The target was a FeoA family protein from Ferrimonas, possibly a single domain of it: MTLAEMVNGQRGRVAQFGANGLEPATQLKLAAMGLAPGCEVQLVRRAPLGRSIQLKLAGASVCLNHQLAEQVEVEVKNV

The starting design was a 72-residue minibinder: SPGGVKELTDDEVRRRFREFAERIRREHPDLYRETFGGPERASAAHQMTLIMMVASAIGEPMPDAYVVRPAQ

Folding the sequences together gives this model.
């Protein structure tokens, strides 16, 4: 599933970037914000209008738009 | 290049939020009441998420993401 598909409070781990799924420039953006493969993320909230999301990482908060969120695969644990 | 990602401190976000909310209050009063007009005590990250939401709603360009870090 992608970051855009997570529900409030759900935890996941960023999956390996598929070779066919992400442009190199996008991978650099994700690395710059700390969204590297294997890192744990938690969805904190979705904006009530628009589709931006707020994530919690170790040591930082990241706010990103839907277009970028759609491109990041995550592995979620069974609830 | 890593364009479209911007890193801000809590203080920078709070300043942007105050300025942006004041502009929305003047230019889009109905939207202001729906988003900024309550007695919210939001974290800087939450404030930045609200800015992104409202900017998107009025068609204003913005970076793809913000990283919000505590001020030193």
């Amino acid at each position: 599933m992608t970051l855009a598909e997570m529900v409030n409070g759900q935890r996941g781990r960023v999956a390996q970037f598929g070779a066919n799924g992400l442009e190199p420039a996008t991978q650099l953006k994700l690395a710059a914000m700390g969204l590297a493969p294997g890192c744990e993320v938690q969805l904190v909230r979705r904006a009530p209008l628009g589709r931006s999301i707020q994530l919690k990482l170790a040591g930082a908060s990241v706010c990103l738009n839907h277009q970028l969120a759609e491109q990041v695969e995550v592995e979620v644990k069974n609830v | 290049s890593p364009g479209g990602v911007k890193e801000l401190t809590d203080d920078e976000v709070r300043r942007r939020f105050r300025e942006f909310a004041e502009r929305i209050r003047r230019e889009h009063p109905d939207l202001y009441r729906e988003t900024f007009g309550g007695p919210e005590r939001a974290s800087a990250a939450h404030q930045m998420t609200l800015i992104m939401m409202v900017a998107s709603a009025i068609g204003e360009p913005m970076p793809d993401a913000y990283v919000v870090r505590p001020a030193q």

The site lay along target strands that include Ser52 to Gln54 and Ala60 to Asn65, flanked by a loop from Ala47 to Arg51 and by the helical residues Lys29, Met33 and Leu68. Nothing was measured at the bench: all structures and binding effects here were computed. The starting binder, which had no reliable placement on the target, served as the first working design.

## Round 1: D64A

D64A, in a binder loop, was predicted to be harmless but no real help, so Asp64 stayed. Ala64 lay against target Leu68 and made a backbone hydrogen bond to target Asn65, yet these contacts brought no gain over the start.

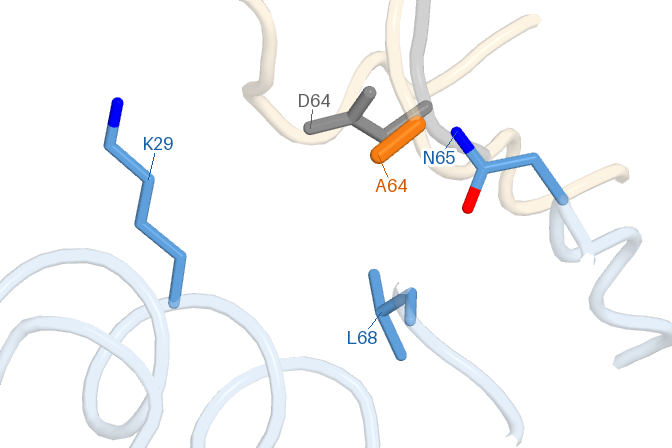
D64A near target Lys29, Asn65 and Leu68, with the old side chain gray, the new one orange and target residues blue. In every panel, a dashed line is a polar contact in that particular model; some don't hold up in repeat predictions, and the text doesn't count them.

## Round 2: Y66W

The predicted effect of Y66W, in the binder's second strand, was negative. Neither version docked convincingly, so contacts could not explain why the larger ring fared worse.

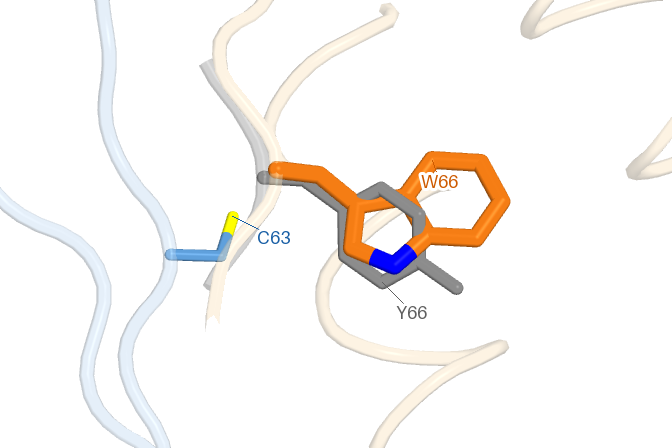
Y66W beside target Cys63.

## Round 3: A65V

Next door, A65V was computed to be unfavorable and was dropped. Valine's branched side chain may have needed too much room, though there was no dependable pose to check this against.

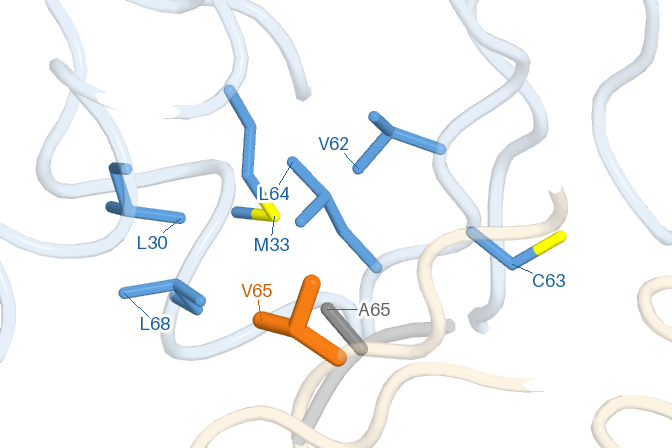
A65V among target residues including Met33, Val62 and Leu64.

## Round 4: L31Y

L31Y, in the binder's second helix, left predicted affinity about the same. The binder's position was uncertain with either the aliphatic or the aromatic side chain, and Leu31 was retained.

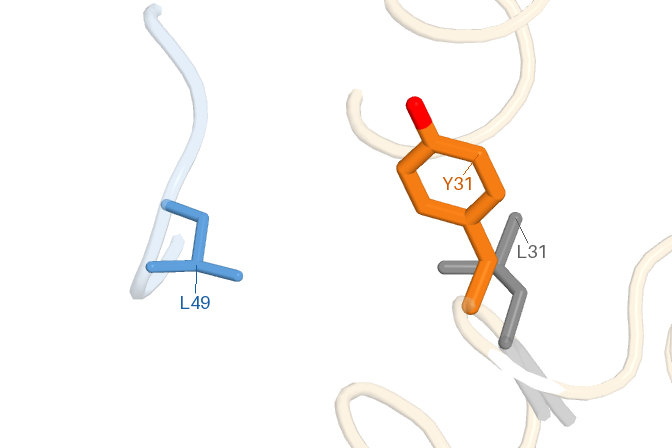
L31Y near target Leu49.

## Round 5: T49I

With T49I, in the binder's third helix, predicted affinity increased. The binder now had a defined placement, with Ile49 resting on target Ala47, Ser52, Ile53, Gln54 and Cys63. A larger, nonpolar side chain probably covered this patch better than threonine, without a hydroxyl to bury. The mutation joined the working design.

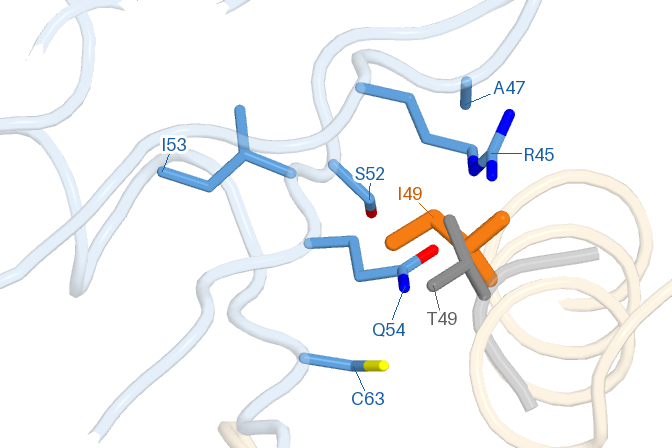
T49I with target residues including Ala47, Ile53, Gln54 and Cys63.

## Round 6: D64W

D64W was predicted to be very harmful. In the working design, the binder's loop residue Asp64 formed a salt bridge with target Lys29, hydrogen-bonded to Asn65 and leaned on Leu68. With tryptophan, the binder no longer held a clear position. Lost charge and added bulk could both have contributed. Alanine had been tolerated here, but in a design with no settled interface to lose.

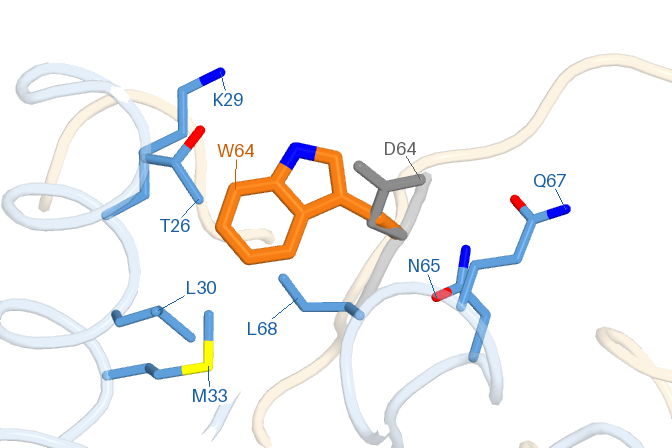
D64W among target residues including Lys29, Met33, Asn65 and Leu68.

## Round 7: E34R

E34R, in the binder's second helix, had a strongly positive predicted effect and was carried forward. Neither glutamate nor arginine touched the target consistently, so direct contacts did not account for the gain. The charge reversal may have acted on the binder's own fold or through longer-range electrostatics.

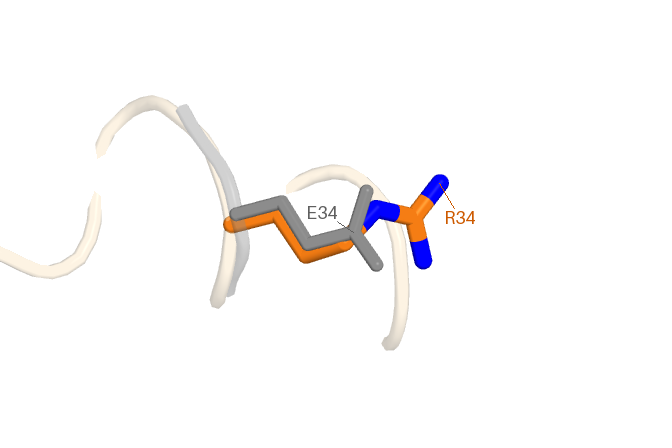
E34R, with no target residue close enough to be drawn.

## Round 8: Y66K

Predicted affinity decreased sharply with Y66K. The binder's Tyr66 had been paired with target Cys63 through a backbone hydrogen bond, while the lysine variant could not be placed reliably. Lysine offers the same backbone groups, so the cause was probably indirect. Since tryptophan had also done worse, tyrosine may have been particularly suited to supporting this strand.

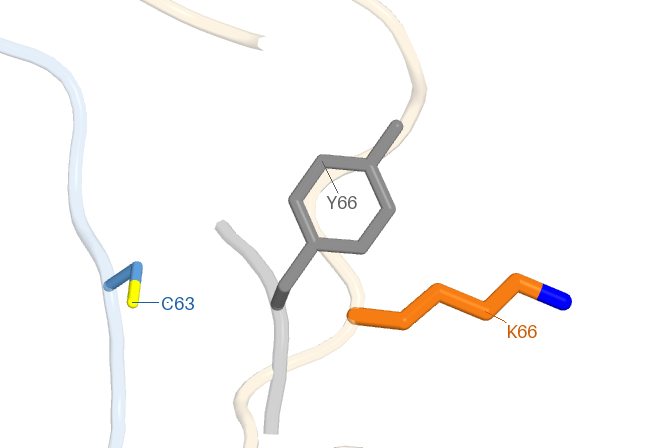
Y66K laid onto the earlier design's pose, beside target Cys63.

## Round 9: V5T

V5T, in the binder's first strand, was computed to be unfavorable. Val5 had touched target Lys29 and Met33, whereas Thr5 reached only Met33, and the binder's Ala65 also lost contact with target Leu64. Threonine resembles valine in shape, which suggests that its hydroxyl was a poor substitute for a methyl group here.

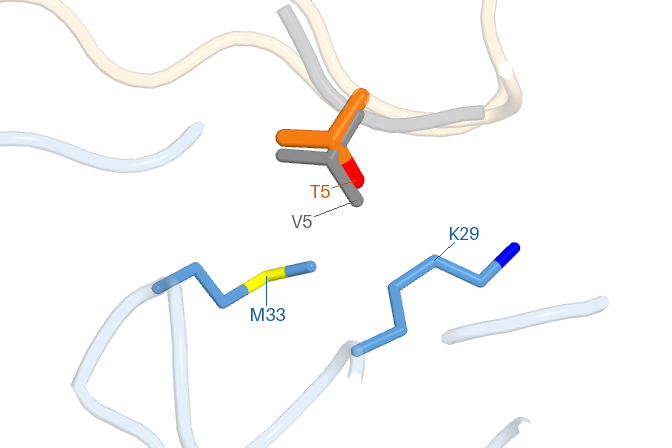
V5T next to target Lys29 and Met33.

## Round 10: I49T

I49T, a return to the starting residue, had a strongly negative predicted effect. Where Ile49 had reached across target Ala47, Ser52, Ile53, Gln54 and Cys63, threonine kept only Ala47. This supported the idea that the patch needed broad nonpolar cover, even with Arg34 present in the binder. Ile49 stayed.

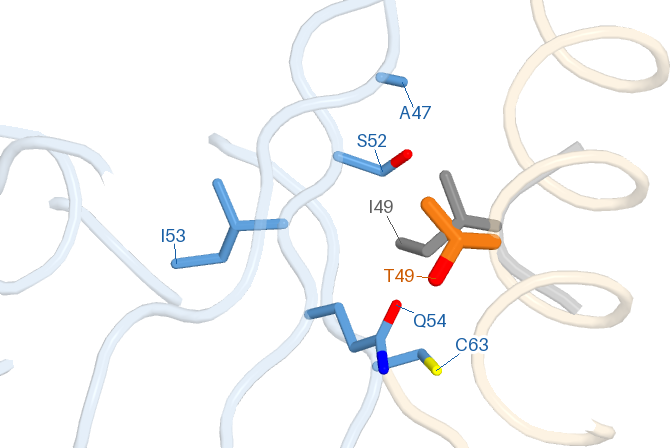
I49T with target Ala47, Ser52, Ile53, Gln54 and Cys63.

## Round 11: A45N

One helical turn earlier in the binder, A45N was predicted to be very harmful. Ala45 had sat against target Gln54, and with asparagine the docking became uncertain. A space that suited a methyl group may have been too tight for a larger, polar amide.

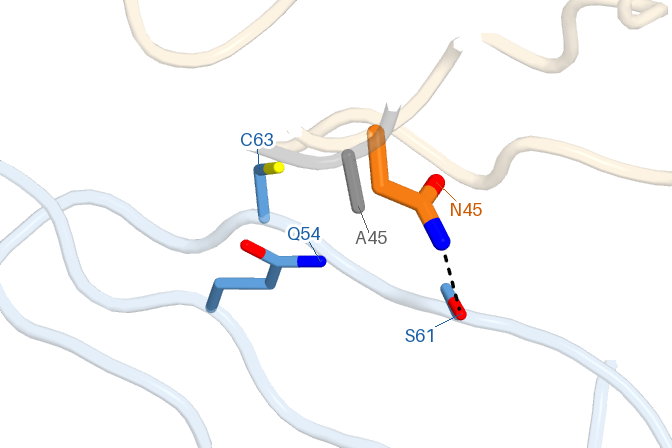
A45N near target Gln54, Ser61 and Cys63.

## Round 12: P70Q

P70Q, in the loop at the binder's C-terminal end, caused a large decrease in predicted affinity. Pro70 had only grazed target Gly59, and glutamine made no lasting contact. The larger changes came elsewhere: the binder's Asp64 lost its salt bridge to target Lys29, and its Ala65 came away from target Met33 and Leu64. New contacts from binder Val5 to target Leu30 and from binder Glu7 to target Met33 did not compensate. Proline's rigidity may have helped keep the preceding strand aligned.

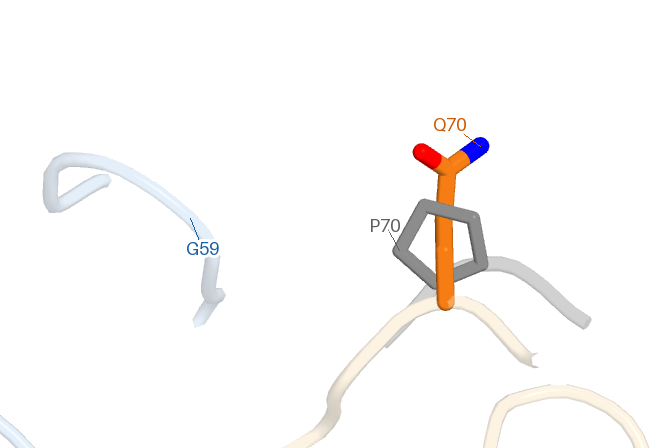
P70Q near target Gly59.

## Round 13: A65R

A65R was computed to be highly unfavorable. The binder's Ala65 had been tucked against target Met33 and Leu64, and the arginine variant found no settled position. A long, charged side chain is a poor match for such nonpolar neighbors. Valine's earlier setback suggests that size mattered too.

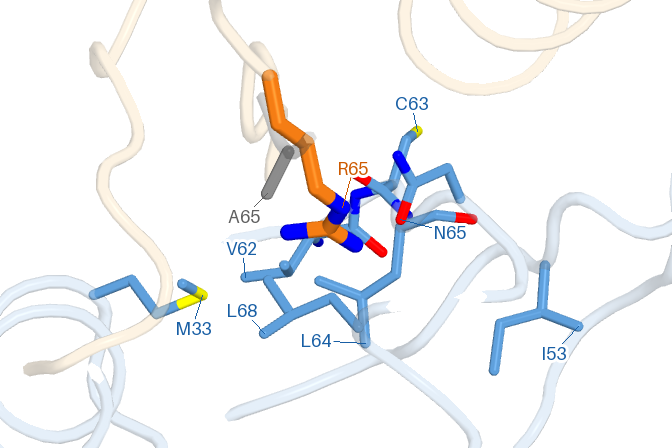
A65R laid onto the earlier design's pose, among target residues including Met33, Val62 and Leu64.

## Round 14: V67N

Further along the same binder strand, the predicted effect of V67N was strongly negative. Val67 had rested on target Met33, but asparagine left the binder without a trustworthy placement. Valine both favors strand geometry and suits methionine's greasy side chain, and asparagine probably gave up both advantages.

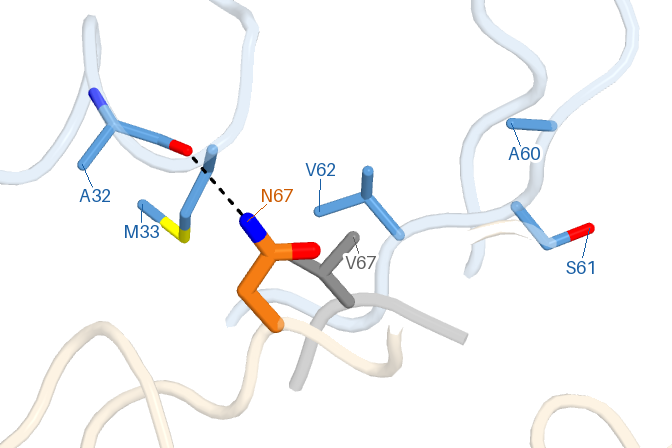
V67N with target residues including Met33, Ser61 and Val62.

## Round 15: V68K

With V68K, predicted affinity decreased steeply. The binder's Val68 had shared a backbone hydrogen bond with target Ser61, and no clear docking survived the change. As at position 66, a backbone contact could not directly explain a side-chain preference. Lysine may have been less able to hold the strand in shape for pairing.

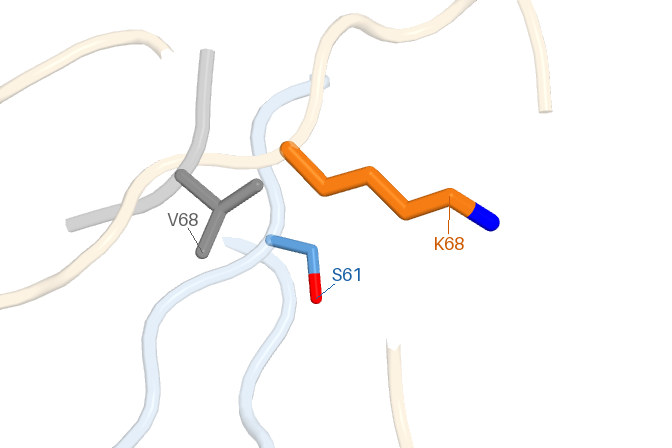
V68K beside target Ser61.

## Round 16: G4V

G4V, in the loop at the binder's N-terminal end, was predicted to be harmful. Gly4 had just brushed target Lys29, and valine had no consistent partner on the target. So faint a contact explains little, and the loop may instead have relied on glycine's backbone freedom.

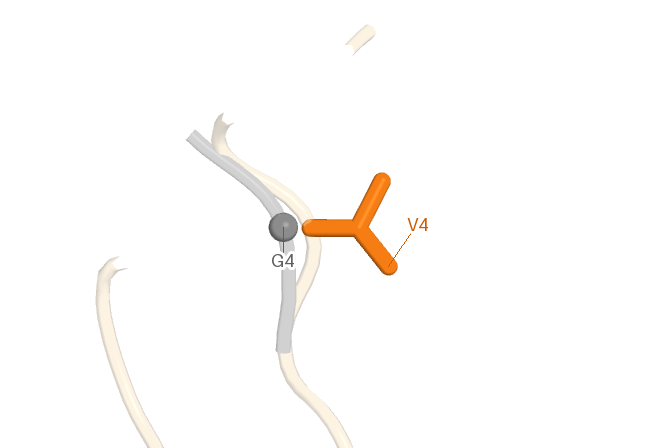
G4V, with no target residue near enough to appear.

## Round 17: M53D

M53D, in the binder's third helix, was computed to be highly favorable and entered the working design. Met53 had lain against target Ala47, Pro48 and Leu49. Asp53 gave up Pro48, kept the others, and added hydrogen bonds to the backbone of target Leu49, Gly50 and Arg51. A carboxylate can accept bonds from successive backbone NH groups in a loop, which probably explains much of the gain.

Other contacts shifted as well. The binder's Thr35 met target Leu49, and its Ile49 gained a contact with target Arg45 and a backbone hydrogen bond to target Ser52, while its Ala65 parted from target Leu64.

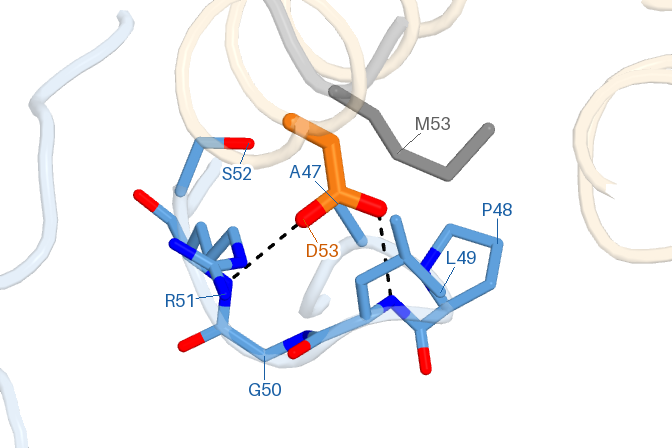
M53D with the target stretch from Ala47 to Ser52.

## The final design

The best design overall carried E34R+T49I+M53D: SPGGVKELTDDEVRRRFREFAERIRREHPDLYRRTFGGPERASAAHQMILIMDVASAIGEPMPDAYVVRPAQ

Its predicted binding was far better than that of the start, and its interface was modelled with confidence.

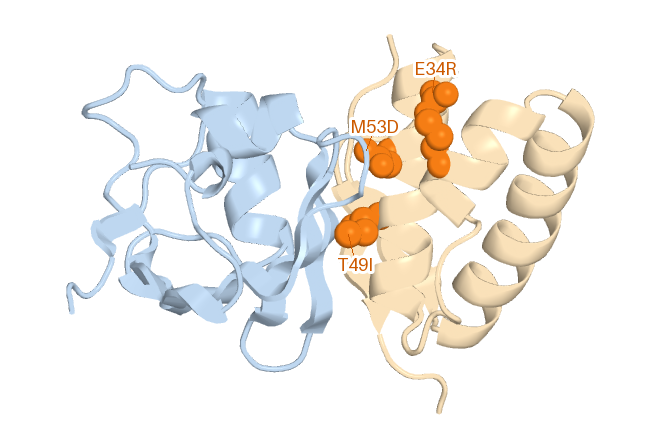
The whole final complex, with the target pale blue, the binder pale orange and the side chains that differ from the start as orange spheres.

## What this target wants

The predictions favor a binder that meets this site with both a helix and a strand. On the helix, they favor a small Ala45 against target Gln54, a nonpolar Ile49 over the patch around target Ile53 and Cys63, and an Asp53 that hydrogen-bonds to the backbone of the target's Leu49 to Arg51 loop. The binder's Met52 and Ser56 also made contacts from this helix, but were never varied.

On the strand, they favor backbone pairing from Tyr66 and Val68 to target Cys63 and Ser61, with compact, nonpolar Ala65 and Val67 facing target Met33, joined by Val5 from the first strand. Just before the pairing strand, an acidic Asp64 suits target Lys29.

The predictions argue against larger side chains at binder positions 45 and 65, and against the polar or charged replacements tried at 5, 49 and 65 to 68. They also favor Gly4, Arg34 and Pro70 over the alternatives tried, even though these binder residues had little or no contact with the target.